Designing a nanobody against a peptidylprolyl isomerase

The nanobody covers a pocket on its target, a peptidylprolyl isomerase, that is lined with aromatic and aliphatic side chains. Charged residues and a proline-rich loop border the pocket. In the starting model, the nanobody's CDR3 loop reaches inside, while CDR1, CDR2 and part of the framework meet the rim.

Target sequence: KSPMIGDRVYVHYTGRLLNGKKFDSSLDRKEPFVFNVGKGQVIKAWDIGVCSMLKGEVCLMLCKPEYAYGSSGSPPKVPPNATLVFEKMVGL

Starting nanobody sequence: QVKLEESGGGLVQAGGSLRLSCAASGRSFGIYDMGWFRQTPGKERELVAAIGWGGDTTHYADSVKGRFTISRDNAKSTVYLQMNSLKPEDTAVYYCAAEQLPAPYAYWGPGTQVTVSS

Backbone model:
């Protein structure tokens, strides 16, 4: 089953820059990231992409800057105009 | 969920120093990246300094590099901004904010006024 708008989802992920450098991981914090889908609580790529995932599915998501942090980035971890790669697994 | 409250603002002469503190309440402070933002009337909030949840990665806006230092004490759930060599253009409301990627900064304090007189 895929999440619907408004659903509370639990996601384990690892995020990397195109050069392979890890910038964040829920596994390093030893707990999943939790948010409500489609509510602007996360970058656009995540609101869009999580709706297409099945529970337990592992997905590799390539996120252009327009759907991530744009020209501003999120320093220090995400530079301006960065394409991001997320490996994600959705639990419900 | 985290609640943030800034302190340490006030009036200071150009060339002077202030230290801002941001006290956090909540059980998860140590997993948040923290930032200091500032805002003048009619402008968007701008990021001044940021520090990663591990405490060893920092970022500064070009306008404050060499003058401001961000630090955090996770045991006390507090983030600091040491502001040296202050200029009138540093006058603004300063906000403490918390972020957990991939979310944007979602938690904000009410702000503290810093006024630098010439």
């Amino acid at each position: 089953k895929s999440p619907m708008i408004g659903d509370r989802v639990y996601v384990h992920y690892t995020g990397r820059l195109l050069n392979g450098k890890k910038f964040d991981s829920s596994l390093d914090r030893k707990e999943p990231f939790v948010f409500n889908v489609g509510k602007g609580q996360v970058i656009k790529a995540w609101d869009i992409g999580v709706c297409s995932m099945l529970k337990g599915e592992v997905c590799l998501m390539l996120c252009k800057p327009e759907y991530a942090y744009g020209s501003s980035g999120s320093p220090p971890k995400v530079p301006p105009n960065a394409t991001l790669v997320f490996e994600k697994m959705v639990g419900l | 969920q985290v609640k943030l409250e800034e302190s340490g603002g006030g009036l200071v002469q150009a060339g002077g120093s202030l230290r801002l503190s941001c006290a956090a309440s909540g059980r998860s402070f140590g997993i948040y990246d923290m930032g200091w933002f500032r805002q003048t009337p009619g402008k968007e909030r701008e990021l001044v300094a940021a520090i990663g949840w591990g405490g060893d990665t920092t970022h500064y806006a070009d306008s404050v590099k060499g003058r401001f230092t961000i630090s955090r004490d996770n045991a006390k759930s507090t983030v600091y901004l040491q502001m040296n060599s202050l200029k009138p253009e540093d006058t603004a409301v300063y906000y403490c904010a918390a972020e957990q990627l991939p979310a944007p900064y979602a938690y904000w304090g009410p702000g503290t006024q810093v006024t630098v007189s010439s």

Every structure and outcome here is computed, and none is measured. Residues are numbered sequentially along each chain, not by an antibody scheme. Each candidate carries mutations in the parent sequence, meaning the best nanobody so far.

1. Does mutating glutamate 99 to glutamine improve binding, or is it a liability? Prediction: It improves modelled binding, and the mutation is carried forward. Both side chains at this CDR3 position hydrogen-bond to target Ser74, so that bond does not need the charge. Elsewhere, binder Asp33 gains contact with target Pro76, and binder Ala50 with target Pro75 and Pro76. The neutral amide may let the nanobody settle closer to the proline-rich loop.

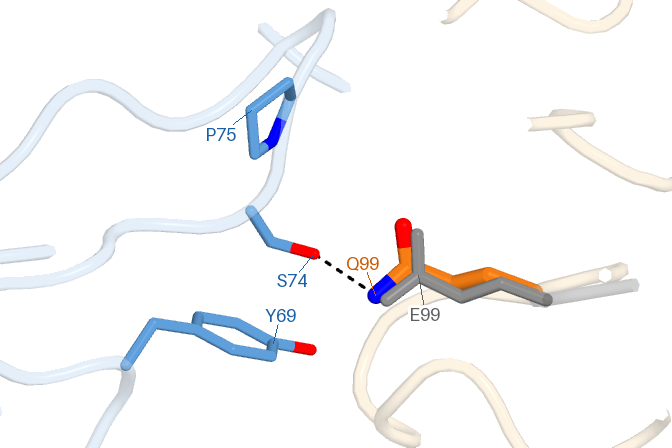
Glutamate 99 to glutamine, with the old side chain in gray, the new in orange, and target Tyr69, Ser74 and Pro75 in blue. Throughout, dashed lines are the polar contacts of just the one model drawn; only those that persist from model to model count as bonds in the text.

2. What binding outcome is expected for isoleucine 51 to tryptophan? Prediction: Likely comparable to the parent sequence, which is retained. Either residue at this CDR2 position only grazes target Pro76, suggesting that the extra bulk lies mostly outside the interface. Binder Trp53 gains a backbone hydrogen bond to target Lys77, while binder Asp33 and Ala50 lose their proline contacts.

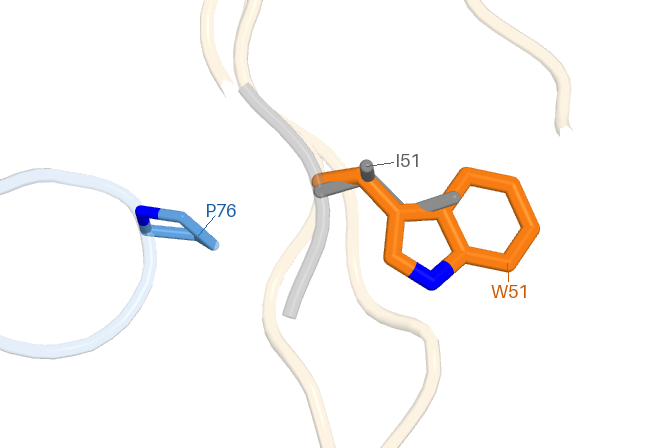
Isoleucine 51 to tryptophan, beside target Pro76.

3. True or false: would threonine 58 to glutamate, together with proline 102 to glutamate, boost affinity? Prediction: False; expected affinity falls sharply, and the pair is dropped. Binder Thr58 in CDR2 only brushes target Pro76, whereas Pro102 in CDR3 nestles among target Tyr13, Phe33, Val42, Ile43, Trp46 and Phe86. The candidate cannot be placed reliably on the target. A charge in that hydrophobic pocket is a plausible cause, although neither mutation is tested alone.

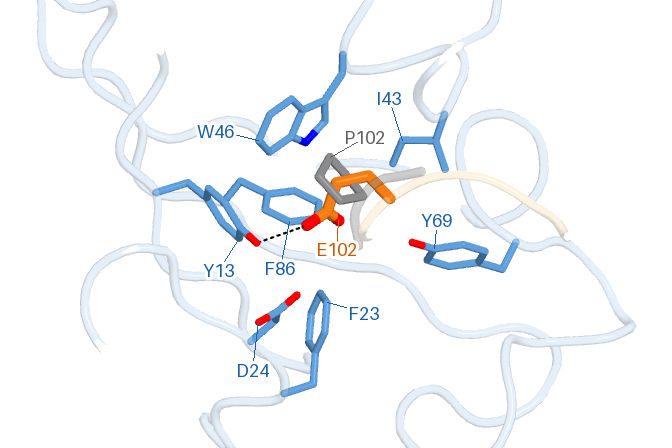
Proline 102 to glutamate, with target residues including Tyr13, Ile43, Trp46 and Phe86.

4. Is it correct to say that the leucine 101 to tyrosine candidate outperforms the parent sequence? Prediction: Yes; its computed binding is far better, and it becomes the parent. The new CDR3 residue keeps leucine's backbone hydrogen bond to target Tyr13 and its contacts with target Phe23, Asp24, Tyr69 and Lys77. It also reaches target Ser74 and Val78 and hydrogen-bonds to the backbone of Ser74 and Lys77. A ring tipped with a hydroxyl appears to suit a hydrophobic site that ends in polar backbone groups.

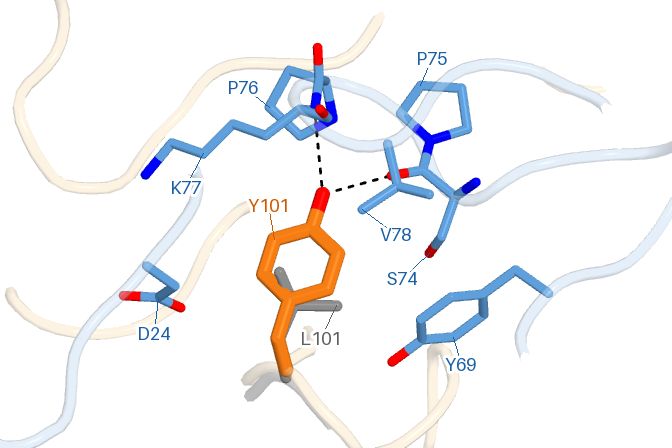
Leucine 101 to tyrosine, with target Asp24, Tyr69 and the loop from Ser74 to Val78.

5. Does tyrosine 105 to asparagine help binding, or is it a liability? Prediction: It is a large liability in the model and is discarded. Binder Tyr105 in CDR3 hydrogen-bonds to the backbone of target Pro75, and with asparagine no dependable binding arrangement emerges. Asparagine can also donate a hydrogen bond, but is probably too short to span the gap.

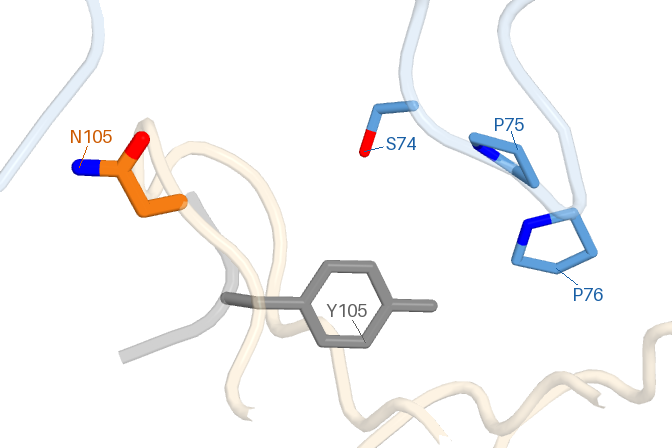
Tyrosine 105 to asparagine, near target Ser74, Pro75 and Pro76.

6. How is alanine 50 to glutamine expected to affect binding? Prediction: Likely severely impaired relative to the parent sequence, which stays. Binder Ala50 in CDR2 rests its methyl group against target Pro75 and Pro76. The glutamine candidate's position on the target is uncertain, perhaps because a longer, polar side chain cannot fit against those rings.

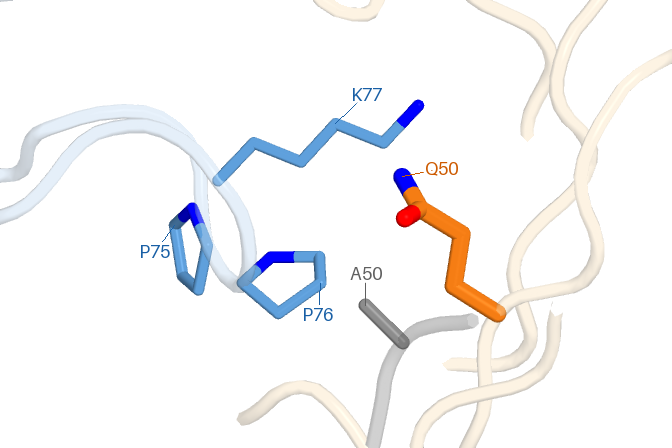
Alanine 50 to glutamine, with target Pro75, Pro76 and Lys77.

7. True or false: would alanine 50 to phenylalanine raise affinity? Prediction: False; computed affinity drops steeply, so alanine remains. The ring touches target Pro76 and Lys77 but gives up Pro75. Binder Asp33 and Thr57 also lose packing against this loop. Since a hydrophobic replacement fares badly too, size seems to be the difficulty.

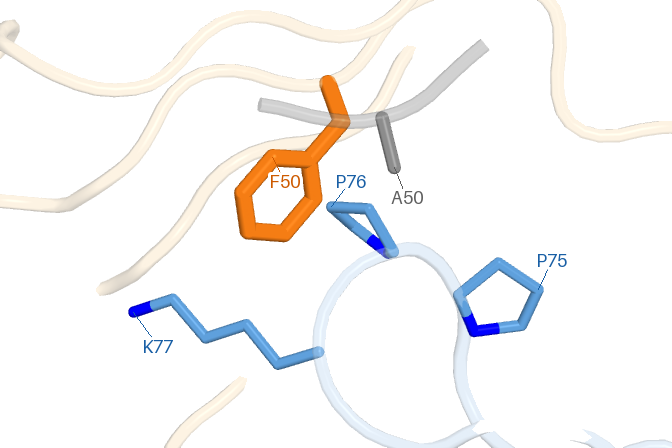
Alanine 50 to phenylalanine, beside target Pro75, Pro76 and Lys77.

8. Does the tyrosine 101 to lysine candidate outperform the parent sequence? Prediction: No; it is expected to bind far worse and is set aside. Binder Tyr101 fills the space among target Phe23, Tyr69 and Val78, whereas lysine yields no trustworthy model of the complex. A flexible, charged chain probably replaces the ring poorly and may be repelled by target Lys77.

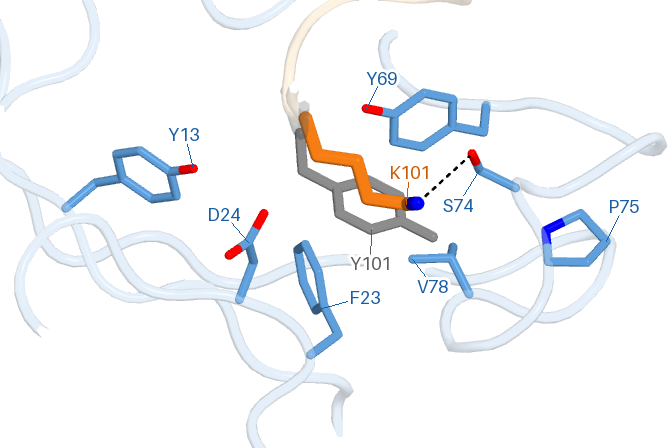
Tyrosine 101 to lysine, with target residues including Phe23, Asp24, Tyr69 and Val78.

9. Does threonine 57 to isoleucine improve binding, or hinder it? Prediction: Neither; it is about neutral in the model, and threonine stays. Both of these branched side chains lie against target Pro76 and Lys77 from CDR2, so the hydroxyl appears dispensable in this parent.

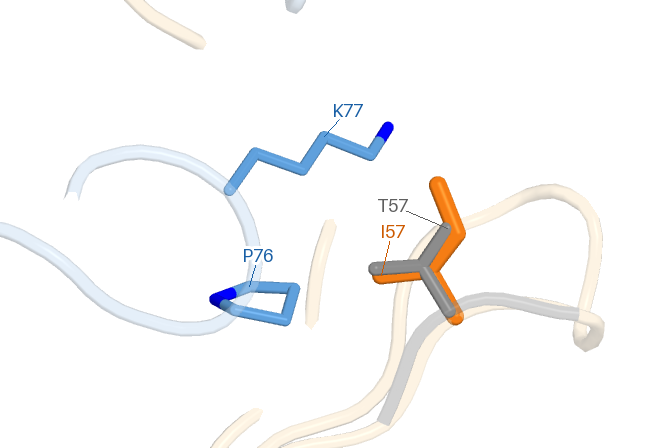
Threonine 57 to isoleucine, next to target Pro76 and Lys77.

10. What is the expected result of combining glycine 52 to glutamine with tyrosine 105 to phenylalanine? Prediction: Binding is likely much impaired, and neither mutation is kept. In CDR2, Gln52 presses on target Lys77, which glycine hardly reaches. Binder Phe105 lacks the hydroxyl that bonds to the backbone of target Pro75. Binder Asp33 also loses its salt bridge to target Lys77, although binder Thr57 and Tyr101 gain hydrogen bonds. The missing hydroxyl may matter, but the two mutations' effects cannot be separated.

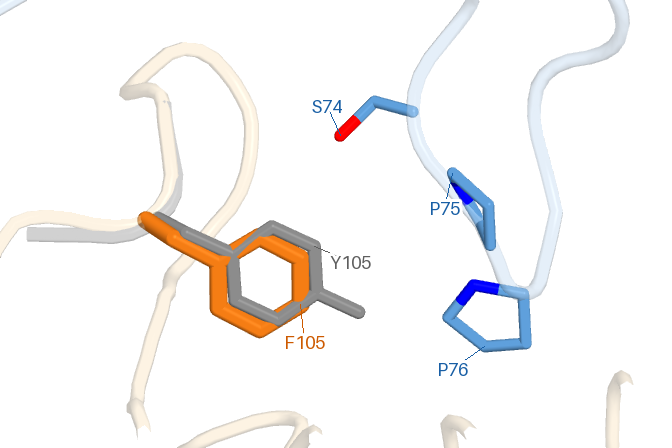
Tyrosine 105 to phenylalanine, near target Ser74, Pro75 and Pro76.

11. True or false: would isoleucine 31 to leucine boost affinity? Prediction: False; modelled affinity stays roughly level, and the parent is unchanged. Both isomers at this CDR1 position contact target Arg29 and Glu31, whose flexible side chains probably accommodate either shape.

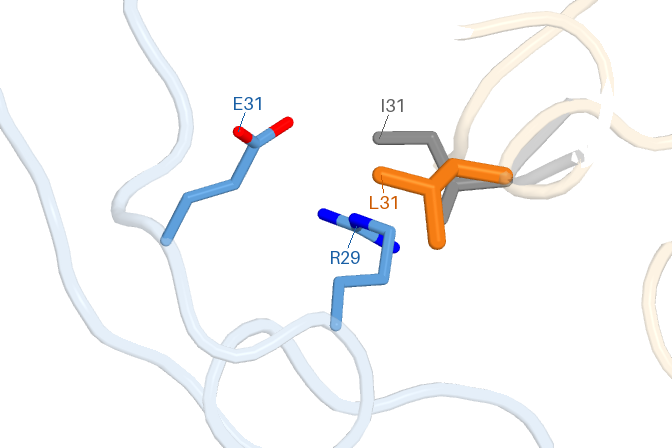
Isoleucine 31 to leucine, with target Arg29 and Glu31.

12. Is it correct that the aspartate 33 to tryptophan candidate outperforms the parent sequence? Prediction: No; its computed binding is far poorer, so aspartate stays. Binder Asp33 in CDR1 touches target Pro76 and forms a salt bridge with Lys77. Tryptophan touches both but cannot pair charges. Binder Phe37 and Leu47 gain proline contacts, yet binder Ile31 leaves target Arg29 and Glu31, and binder Ala50 leaves target Pro75. The bulky ring may tilt the nanobody.

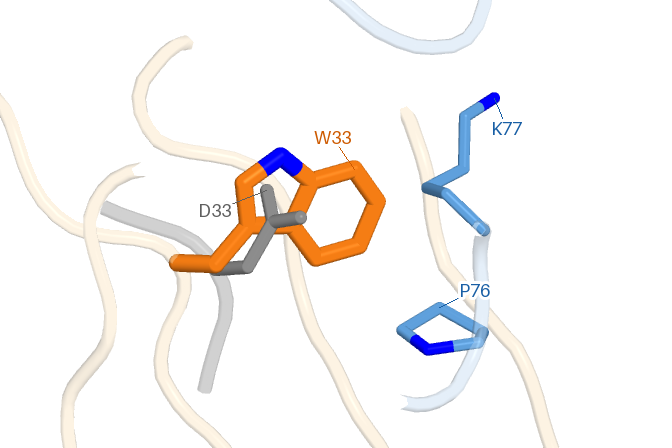
Aspartate 33 to tryptophan, beside target Pro76 and Lys77.

13. Does glycine 52 to tryptophan, with proline 104 to phenylalanine, improve binding, or is the pair a liability? Prediction: It improves modelled binding, and both mutations enter the parent sequence. The old residues scarcely meet the target. Now binder Trp52 lies against target Pro76 and Lys77, while Phe104 in CDR3 covers target Gln41, Val42, Ile43 and Tyr69. Binder Trp53 and Thr57 gain hydrogen bonds to target Asp24 and Lys77, respectively, as binder Asp33 loses its salt bridge and Gln99 its hydrogen bond. Broader packing plausibly outweighs those losses, though neither mutation can be credited alone.

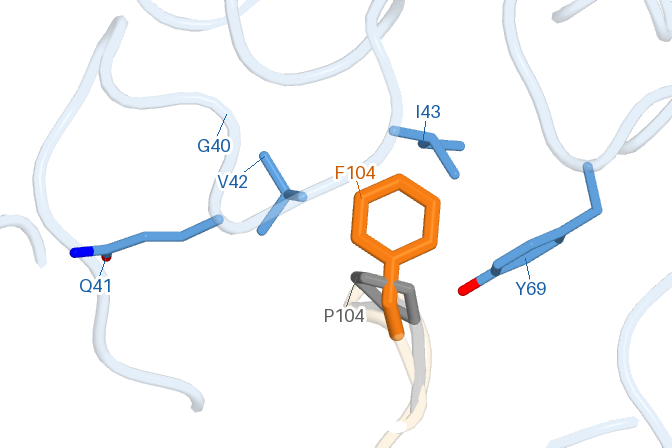
Proline 104 to phenylalanine, with target Gly40 through Ile43 and Tyr69.

14. What binding outcome is expected for tyrosine 101 to leucine? Prediction: Likely greatly impaired relative to the parent sequence, so tyrosine stays. Leucine keeps the backbone bond to target Tyr13 and contact with Phe23 and Tyr69. It loses target Asp24, Ser74, Lys77 and Val78, and binder Asp33 and Ala50 come away from the prolines. Tyrosine thus seems to hold the nanobody against that loop.

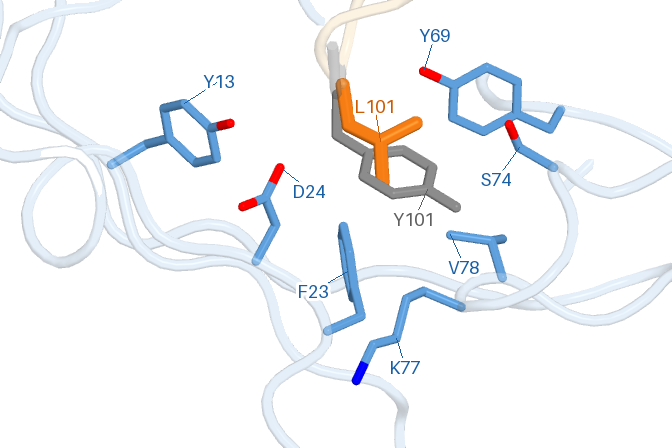
Tyrosine 101 to leucine, with target residues including Phe23, Tyr69, Ser74 and Lys77.

15. True or false: would alanine 103 to serine increase affinity? Prediction: False; expected affinity is about level, and alanine is retained. Either CDR3 residue contacts target Phe33 and bonds through its backbone to target Tyr69. Serine adds a hydrogen bond to the backbone of target Gln41, which may only repay the cost of removing water from the hydroxyl.

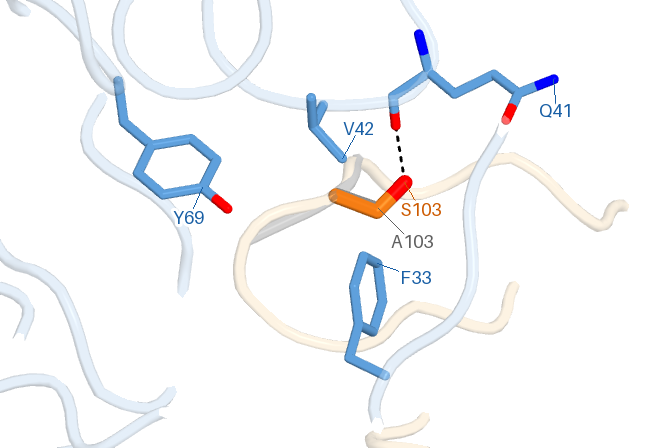
Alanine 103 to serine, among target Phe33, Gln41, Val42 and Tyr69.

16. Does the alanine 50 to tyrosine candidate outperform the parent sequence? Prediction: No; it underperforms badly in modelled binding and is dropped. Of alanine's partners, target Pro75 and Pro76, tyrosine keeps only Pro76. Binder Asp33 regains its salt bridge and escapes the like charge of target Asp24, but loses target Pro76, while binder Ile31 loses target Arg29. Bulk here again appears to disturb the fit.

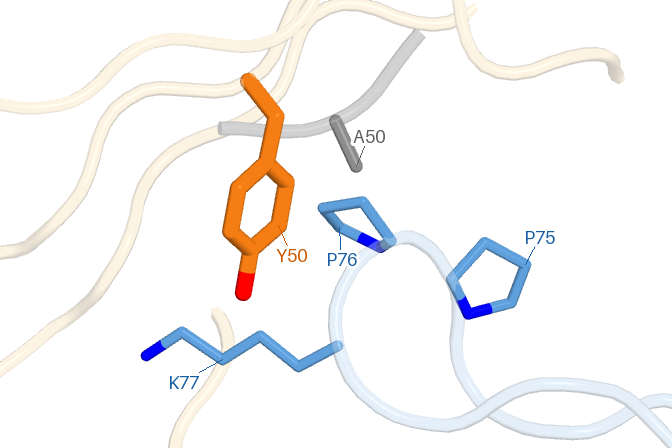
Alanine 50 to tyrosine, near target Pro75, Pro76 and Lys77.

17. Is tyrosine 101 to serine a benefit to binding, or a liability? Prediction: It is a major computed liability, and the parent stands. The model finds no convincing way to seat this candidate. Serine has a hydroxyl, but presumably can neither cover target Phe23 and Tyr69 nor reach the backbone of target Ser74 and Lys77 as tyrosine does.

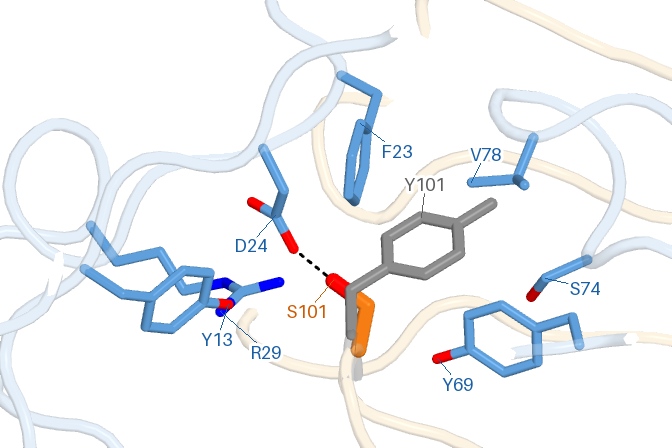
Tyrosine 101 to serine, with target residues including Tyr13, Phe23, Tyr69 and Ser74.

18. How is isoleucine 51 to lysine expected to affect binding? Prediction: Likely comparable to the parent sequence, which is kept. Lysine, like isoleucine, only skims target Pro76, although binder Thr57 loses its hydrogen bond to target Lys77. So little contact may explain why this position tolerates both charge and bulk.

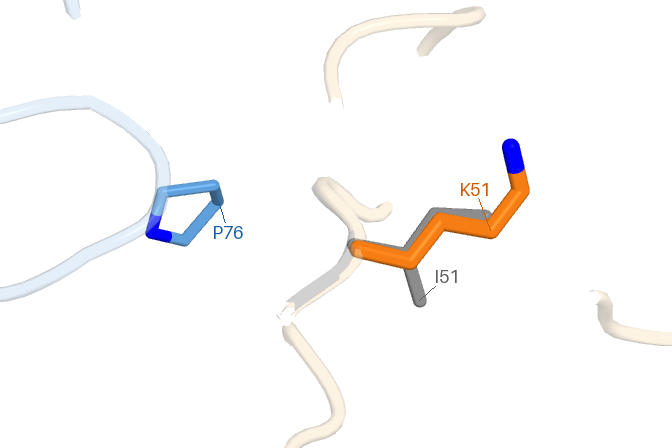
Isoleucine 51 to lysine, beside target Pro76.

The best design overall is candidate 13, predicted to bind far better than the starting nanobody, with a confidently modelled interface. It carries glycine 52 to tryptophan, glutamate 99 to glutamine, leucine 101 to tyrosine and proline 104 to phenylalanine.

Final nanobody sequence: QVKLEESGGGLVQAGGSLRLSCAASGRSFGIYDMGWFRQTPGKERELVAAIWWGGDTTHYADSVKGRFTISRDNAKSTVYLQMNSLKPEDTAVYYCAAQQYPAFYAYWGPGTQVTVSS

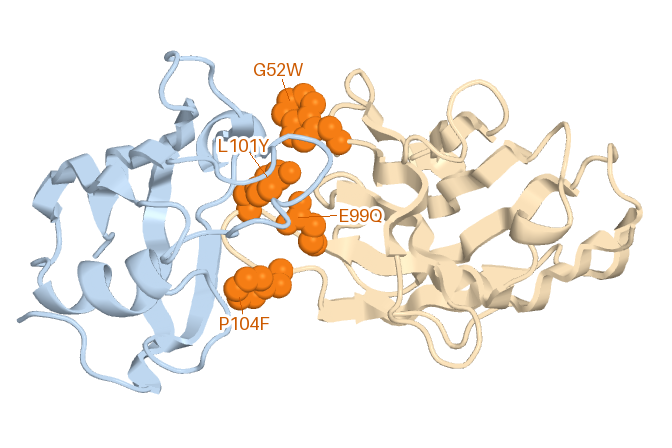
The whole final complex, with the target in pale blue, the binder in pale orange and the side chains that differ from the start as orange spheres.

The predictions favor a binder that fills this target's pocket with rings from CDR3. The clearest preference is for tyrosine at 101, which combines packing with hydrogen bonds to the target backbone; leucine, lysine and serine all fare far worse. Binder Pro102 occupies the hydrophobic core, and Tyr105 reaches the backbone of target Pro75. Glutamine is preferred to glutamate at 99, and the aromatic residues Trp52 and Phe104 are favored as a pair.

Facing the target's proline-rich loop, the models favor a small alanine at binder position 50. Binder positions 31, 51, 57 and 103 accept the replacements tried without clear gain. The changes to avoid are larger side chains at 50, tryptophan at 33, loss of tyrosine at 101 or 105, and probably a charge at 102.